Engineer: A phenylalanine in a loop marks this site, with binder side chains gathered around its ring. The target is a redoxin domain-containing protein from Flammeovirga, possibly just one domain of it.

Target sequence: MKLYLFVFLFLTSLSITAQQLKKNGDNYEIKYKKKSKYPMGPELGSKIPIKENLKDIYGNTISISELESGITVLNFWFIGCKMCKMEEPNLKELSSYFSDNSNIKFVSICRSSSDLIHSYYAKYGEFGYKTVSVERPYVIDNFNIVGFPTQLYYVNGILKDKTSGAMNEEYHLEWMKNYLEKQIKENTL

Starting design, an 86-residue minibinder: DALRRKHRQVIIAMLVDAGAEVEPDSEDPELASRAFAQMFSDDPEDVVAFIKEKYRELGLAELYDELEKEGMTPAQIFEYAKSVLQ

How do they fit together?

Analyst: Every structure and outcome here is computed, so effects on binding are informed guesses rather than measurements. That ring is the target's Phe78, and the binder's Ala18, Phe40 and Phe50 rest against it. The binder's Asp43 and Asp46 pair with the target's Lys123 and Tyr124, and its Asp17 and Glu57 with Arg136. The binder's backbone also hydrogen-bonds to the target's Gly80 and Lys82.

Engineer: What happens in the first trial, F40G+D46E?

Analyst: A large predicted loss, with no reliable placement of the binder. Glycine removes the ring that met the target's Phe78. Glutamate keeps the charge of Asp46 but lengthens a side chain that fitted against the target's Ile79, Tyr120, Lys123 and Tyr124. Either mutation could be responsible, and the starting design remains the incumbent.

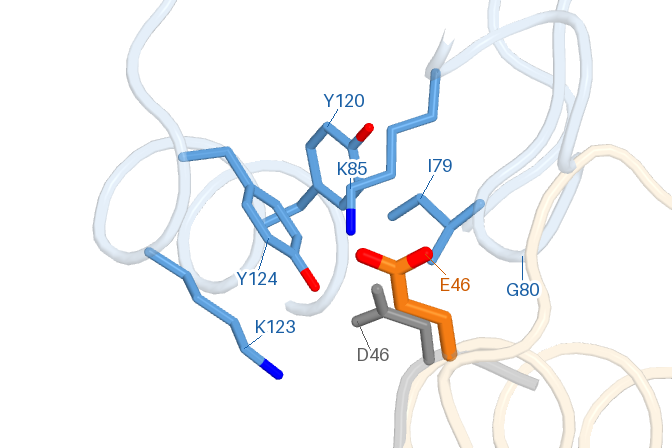
D46E laid onto the earlier pose near Ile79, Tyr120, Lys123 and Tyr124, with the old side chain gray, the new one orange and target residues blue. Here and below, any dashes link polar atoms that lie close in one sampled model; the text follows the consensus of the predictions, so the two can differ.

Engineer: And F50I, in the binder's third helix?

Analyst: No predicted change, so it is not kept. Isoleucine still meets the target's Phe78 and adds Ile79, while the binder's Asp46 loses Ile79 and its Glu53 and Glu57 give up some contact. Hydrophobic bulk seems to serve here without an aromatic ring.

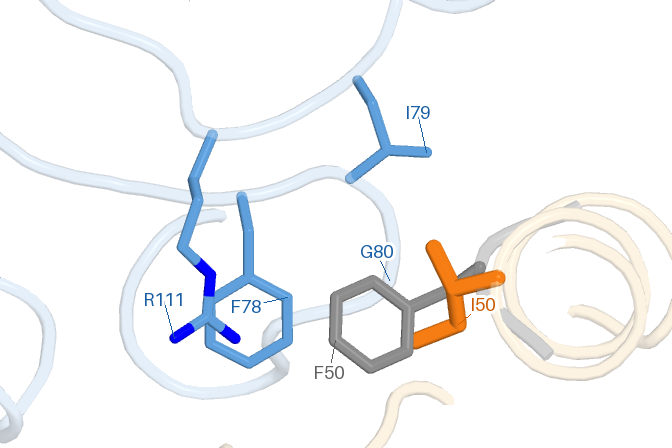
F50I beside the target's Phe78, Ile79, Gly80 and Arg111.

Engineer: What about L58N, further along that helix?

Analyst: The prediction stays level, and the incumbent stands. Leu58 only grazes the target's Leu21 and Ile30, and asparagine makes no lasting contact. The binder moves and its Glu57 no longer leans on Arg136, at no evident cost.

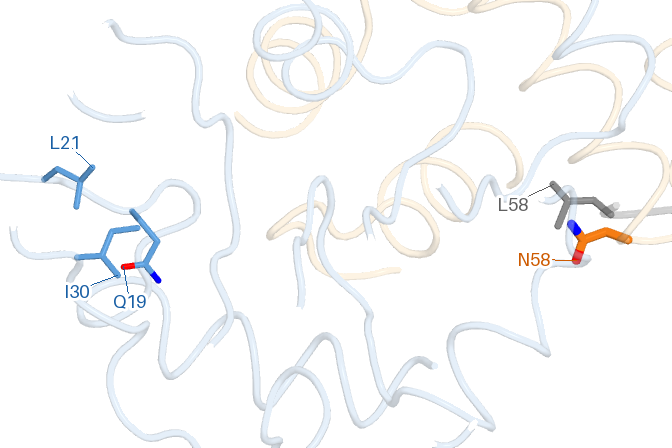
L58N near the target's Gln19, Leu21 and Ile30.

Engineer: How does D43Y fare?

Analyst: It brings a large predicted loss and is dropped. Asp43, in a binder loop, forms a salt bridge with the target's Lys123 and a hydrogen bond with Tyr124. With tyrosine there, no dependable complex emerges. A bulky neutral ring probably cannot replace a compact carboxylate serving both partners.

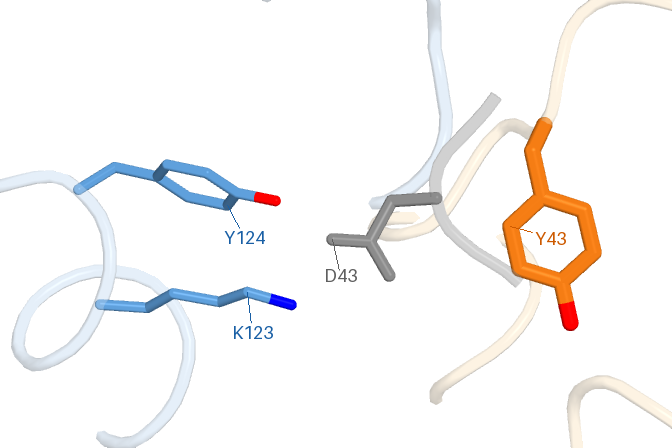
D43Y laid onto the earlier pose beside the target's Lys123 and Tyr124.

Engineer: What does F40M do in the same loop?

Analyst: It gives a predicted gain and becomes the incumbent. Methionine lies against the target's Phe78, as phenylalanine did. The neighbouring Ser41 now nestles against the target's Gly80, though the binder's Asp46 loses its packing with Tyr124. A flexible hydrophobic chain may let the two loops settle together better than a rigid ring does.

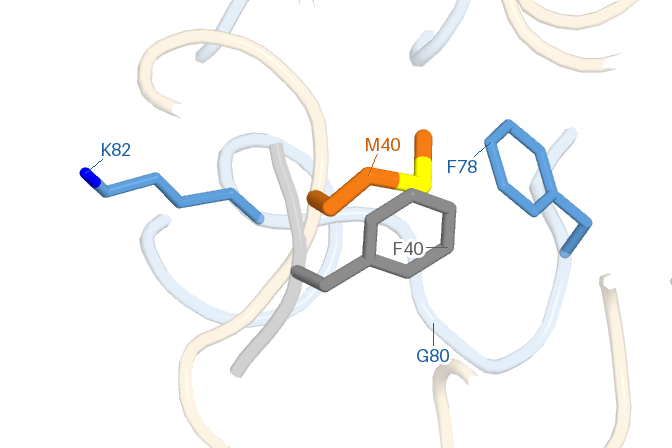
F40M with the target's Phe78, Gly80 and Lys82.

Engineer: On that background, what about D43G+F50M?

Analyst: The predicted loss is large, and the binder's position becomes uncertain. Glycine removes the links to the target's Lys123 and Tyr124, while methionine replaces a ring that met Phe78. The earlier single mutations make Asp43 the likelier cause, but this trial cannot separate them. Neither is kept.

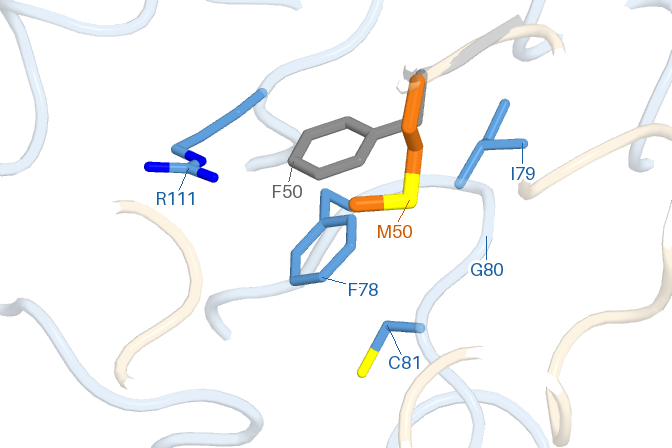
F50M laid onto the earlier pose near the target's Phe78, Ile79, Gly80 and Arg111.

Engineer: And A61S, in the fourth helix?

Analyst: Predicted binding is about the same, so Ala61 stays. Neither alanine nor serine holds a contact with the target. Elsewhere the binder's Lys6 reaches Tyr28 and its Arg56 pairs with Glu135, without a net benefit.

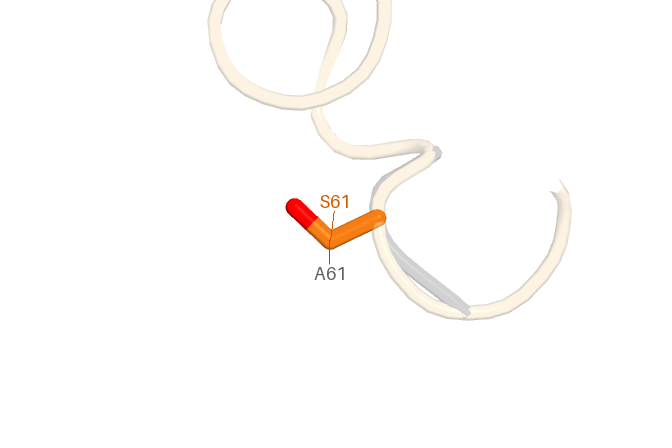
A61S with the old binder laid onto the new pose and no target residue close enough to draw.

Engineer: What comes of Q38L, in the second helix?

Analyst: A large predicted loss rules it out. Gln38 only brushes the target's Lys82, yet with leucine there is no convincing binding arrangement. So light a contact does not explain it. A hydrophobic side chain may suit this spot beside a lysine poorly, or may disturb the adjacent binder loop.

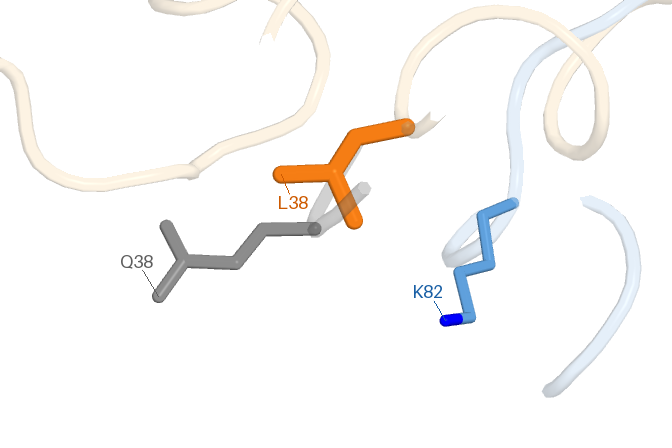
Q38L laid onto the earlier pose beside the target's Lys82.

Engineer: How about V10I+M39H?

Analyst: Together they yield a predicted gain, and both enter the incumbent. Position 10, in the first helix, has no persistent target contact before or after. His39 keeps the backbone-to-backbone hydrogen bond that Met39 made with the target's Lys82. The binder repositions, but the contacts do not explain the gain, and neither mutation can take the credit alone.

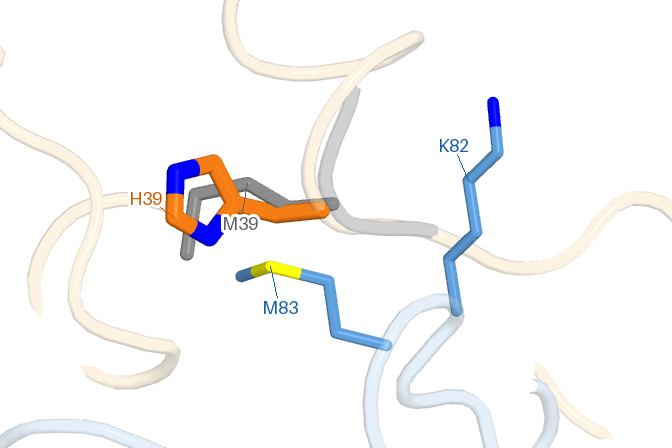
M39H next to the target's Lys82 and Met83.

Engineer: What is the effect of A18G?

Analyst: It is neutral in the prediction and is left behind. The methyl group of Ala18 rests on the target's Phe78. With glycine the binder adjusts and only skims Phe78, Arg111, Val146 and Phe148. That methyl appears dispensable.

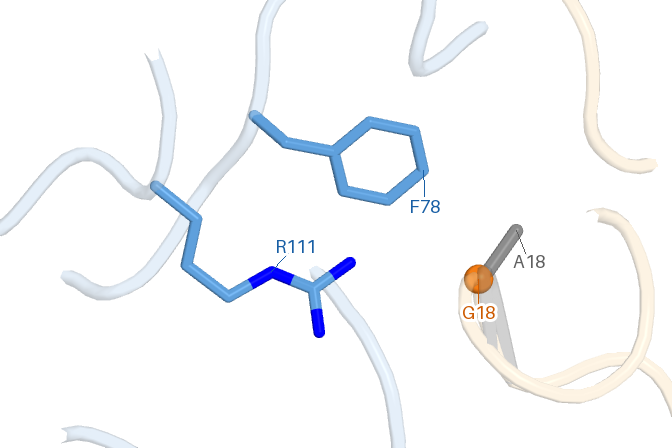
A18G near the target's Phe78 and Arg111, with the old binder laid onto the new pose.

Engineer: And A13Q, also in the first helix?

Analyst: Neither a predicted gain nor a loss, so the incumbent holds. Ala13 touched the target's Gln19 and Tyr32 in the starting design, but has no regular partner in the incumbent. The longer, polar glutamine finds none either, although the binder sits differently.

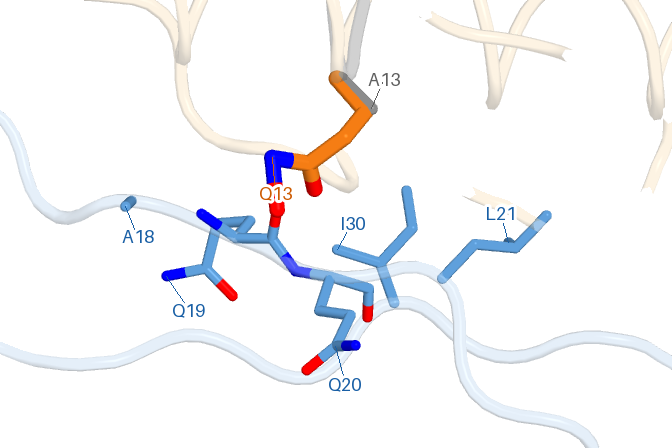
A13Q near the target's Ala18, Gln19, Gln20, Leu21 and Ile30, with the old binder laid onto the new pose.

Engineer: What if it is combined, as A13Q+E70A?

Analyst: The pair makes no predicted difference and is not adopted. Neither position 13 nor position 70, in the fourth helix, engages the target before or after. Removing the charge of Glu70 therefore breaks no pairing across the interface.

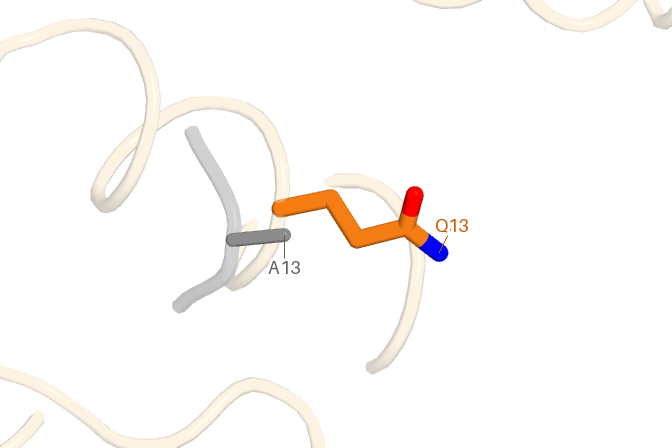
A13Q with no target residue close enough to draw.

Engineer: What does K6A do?

Analyst: It leaves predicted binding where it is, and Lys6 stays. The binder's placement changes, but neither lysine nor alanine keeps hold of the target from this part of the first helix. The charge seems to contribute little.

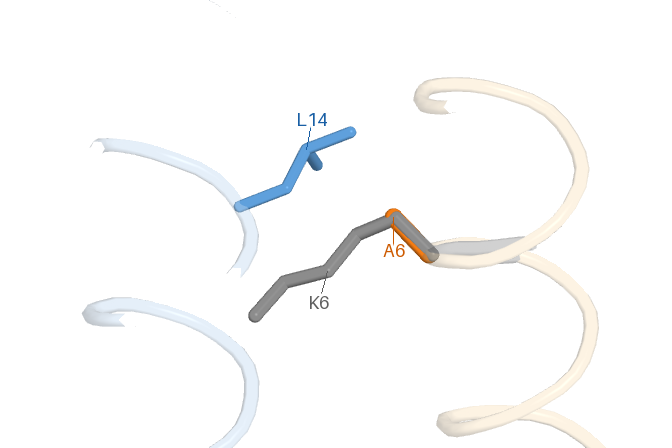
K6A near the target's Leu14, with the old binder laid onto the new pose.

Engineer: And K54Q, in the third helix?

Analyst: That is a predicted gain, and it joins the incumbent. Lys54 puts a positive charge close to the target's Arg136. Glutamine is polar but uncharged, and makes just a glancing contact with Arg111. Relief of repulsion is the likely reason, even though the binder resettles with its Glu57 near the target's similarly charged Glu135.

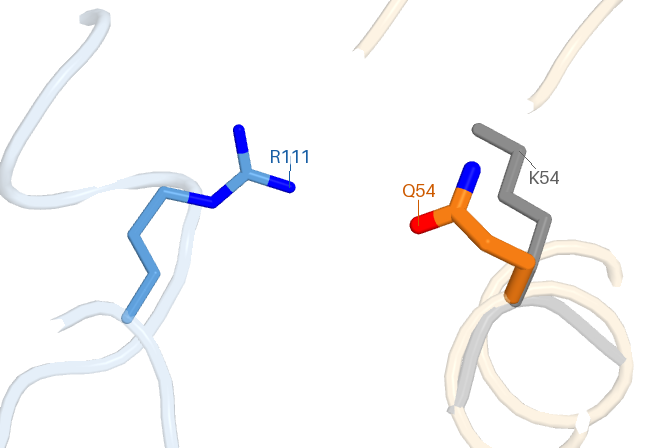
K54Q beside the target's Arg111.

Engineer: How does A37W fare, in the second helix?

Analyst: The predicted result is a tie, so alanine remains. Both residues hydrogen-bond to the target's Lys82 through their backbone. The large indole ring is accommodated but finds no additional partner.

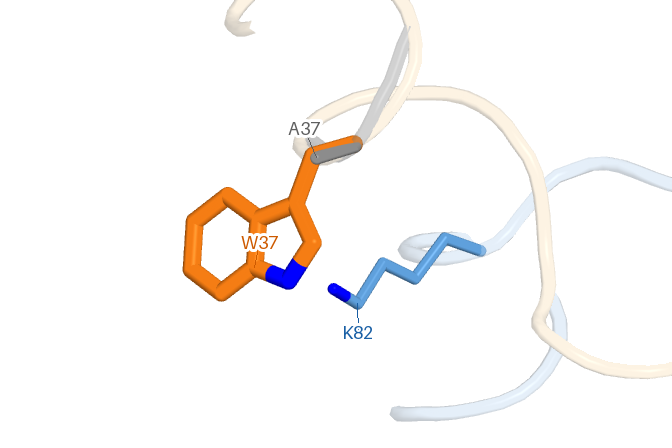
A37W beside the target's Lys82, with the old binder laid onto the new pose.

Engineer: What about M40I?

Analyst: A predicted loss, so Met40 is retained. Isoleucine gives up the target's Phe78 and only brushes Gly80 and Lys82. The binder's Ser41 and Glu57 also lose packing, and contacts gained by its Asp17, Asp46 and Glu53 do not compensate. Phenylalanine and methionine both reach Phe78, which suggests that isoleucine, shorter and branched near the backbone, has the wrong shape.

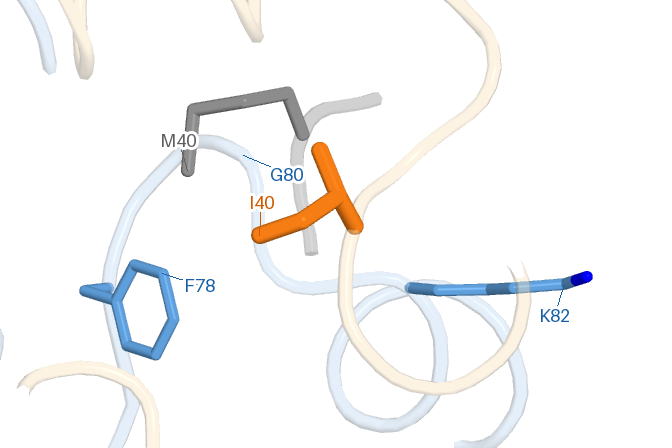
M40I with the target's Phe78, Gly80 and Lys82.

Engineer: What happens with E21L+A49Q?

Analyst: They come out even in the prediction, and neither is carried forward. Loop position 21 stays clear of the target, while Gln49 lies against its Leu116 just as Ala49 does. As the binder moves, its Asp42 gains a salt bridge to Lys82, Asp17 a backbone hydrogen bond to Arg111, and Asp46 contact with Tyr124. Asp17 and Ser41 lose packing against Arg136 and Lys82 respectively, so the changes may cancel.

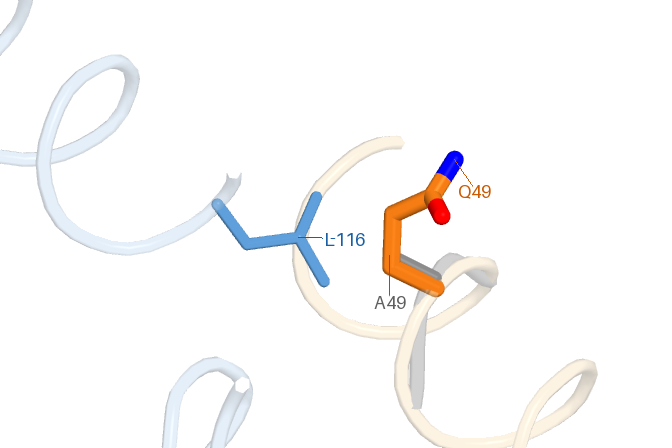
A49Q beside the target's Leu116, with the old binder laid onto the new pose.

Engineer: And Q38E?

Analyst: No predicted change, and Gln38 stays. Like glutamine, glutamate lightly touches the target's Lys82 and Met83, forming no salt bridge. The binder shifts, and its Gly19 makes a backbone hydrogen bond with Val146. Set beside Q38L, this suggests that polarity matters more here than charge.

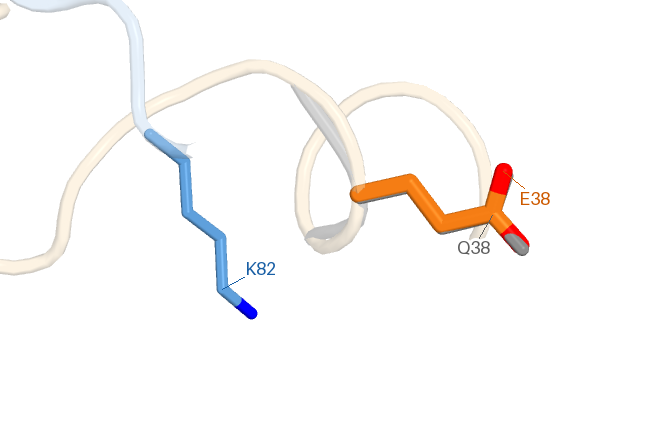
Q38E beside the target's Lys82, with the old binder laid onto the new pose.

Engineer: Which design is best overall?

Analyst: The one carrying V10I+M39H+F40M+K54Q. It shows a large predicted gain over the start, and its interface is modelled with confidence.

Final sequence: DALRRKHRQIIIAMLVDAGAEVEPDSEDPELASRAFAQHMSDDPEDVVAFIKEQYRELGLAELYDELEKEGMTPAQIFEYAKSVLQ

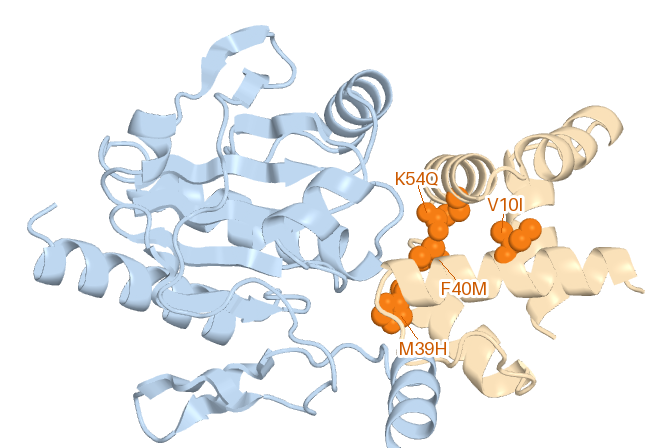
The whole final complex, with the target pale blue, the binder pale orange and the side chains that differ from the start as orange spheres.

Engineer: So what does this target want from a binder?

Analyst: The predictions favor hydrophobic cover for the target's Phe78. Methionine does best among the residues tried at binder position 40, while position 50 accepts phenylalanine or isoleucine and position 18 alanine or glycine. Alongside, the binder's positions 37, 39 and 41 hold the target's Lys82 and Gly80 through backbone hydrogen bonds, with a polar residue preferred at 38.

They also favor acidic side chains facing the target's positive charges. The binder's Asp43 pairs with Lys123 and Tyr124, and its Asp46 with Lys123 while resting against Ile79 and Tyr120, though Asp46 is never varied alone. Its Asp17 bridges Arg111 and Arg136, and neutral glutamine is preferred to lysine at nearby position 54. The target's Glu135 pairs with the binder's Arg56, but also lies near its Glu53 and Glu57, so acidity is unlikely to help everywhere.

The things to avoid, on these predictions, are giving up the carboxylate at 43, leucine at 38, a side chain at 40 that falls short of Phe78, and a positive charge close to Arg136.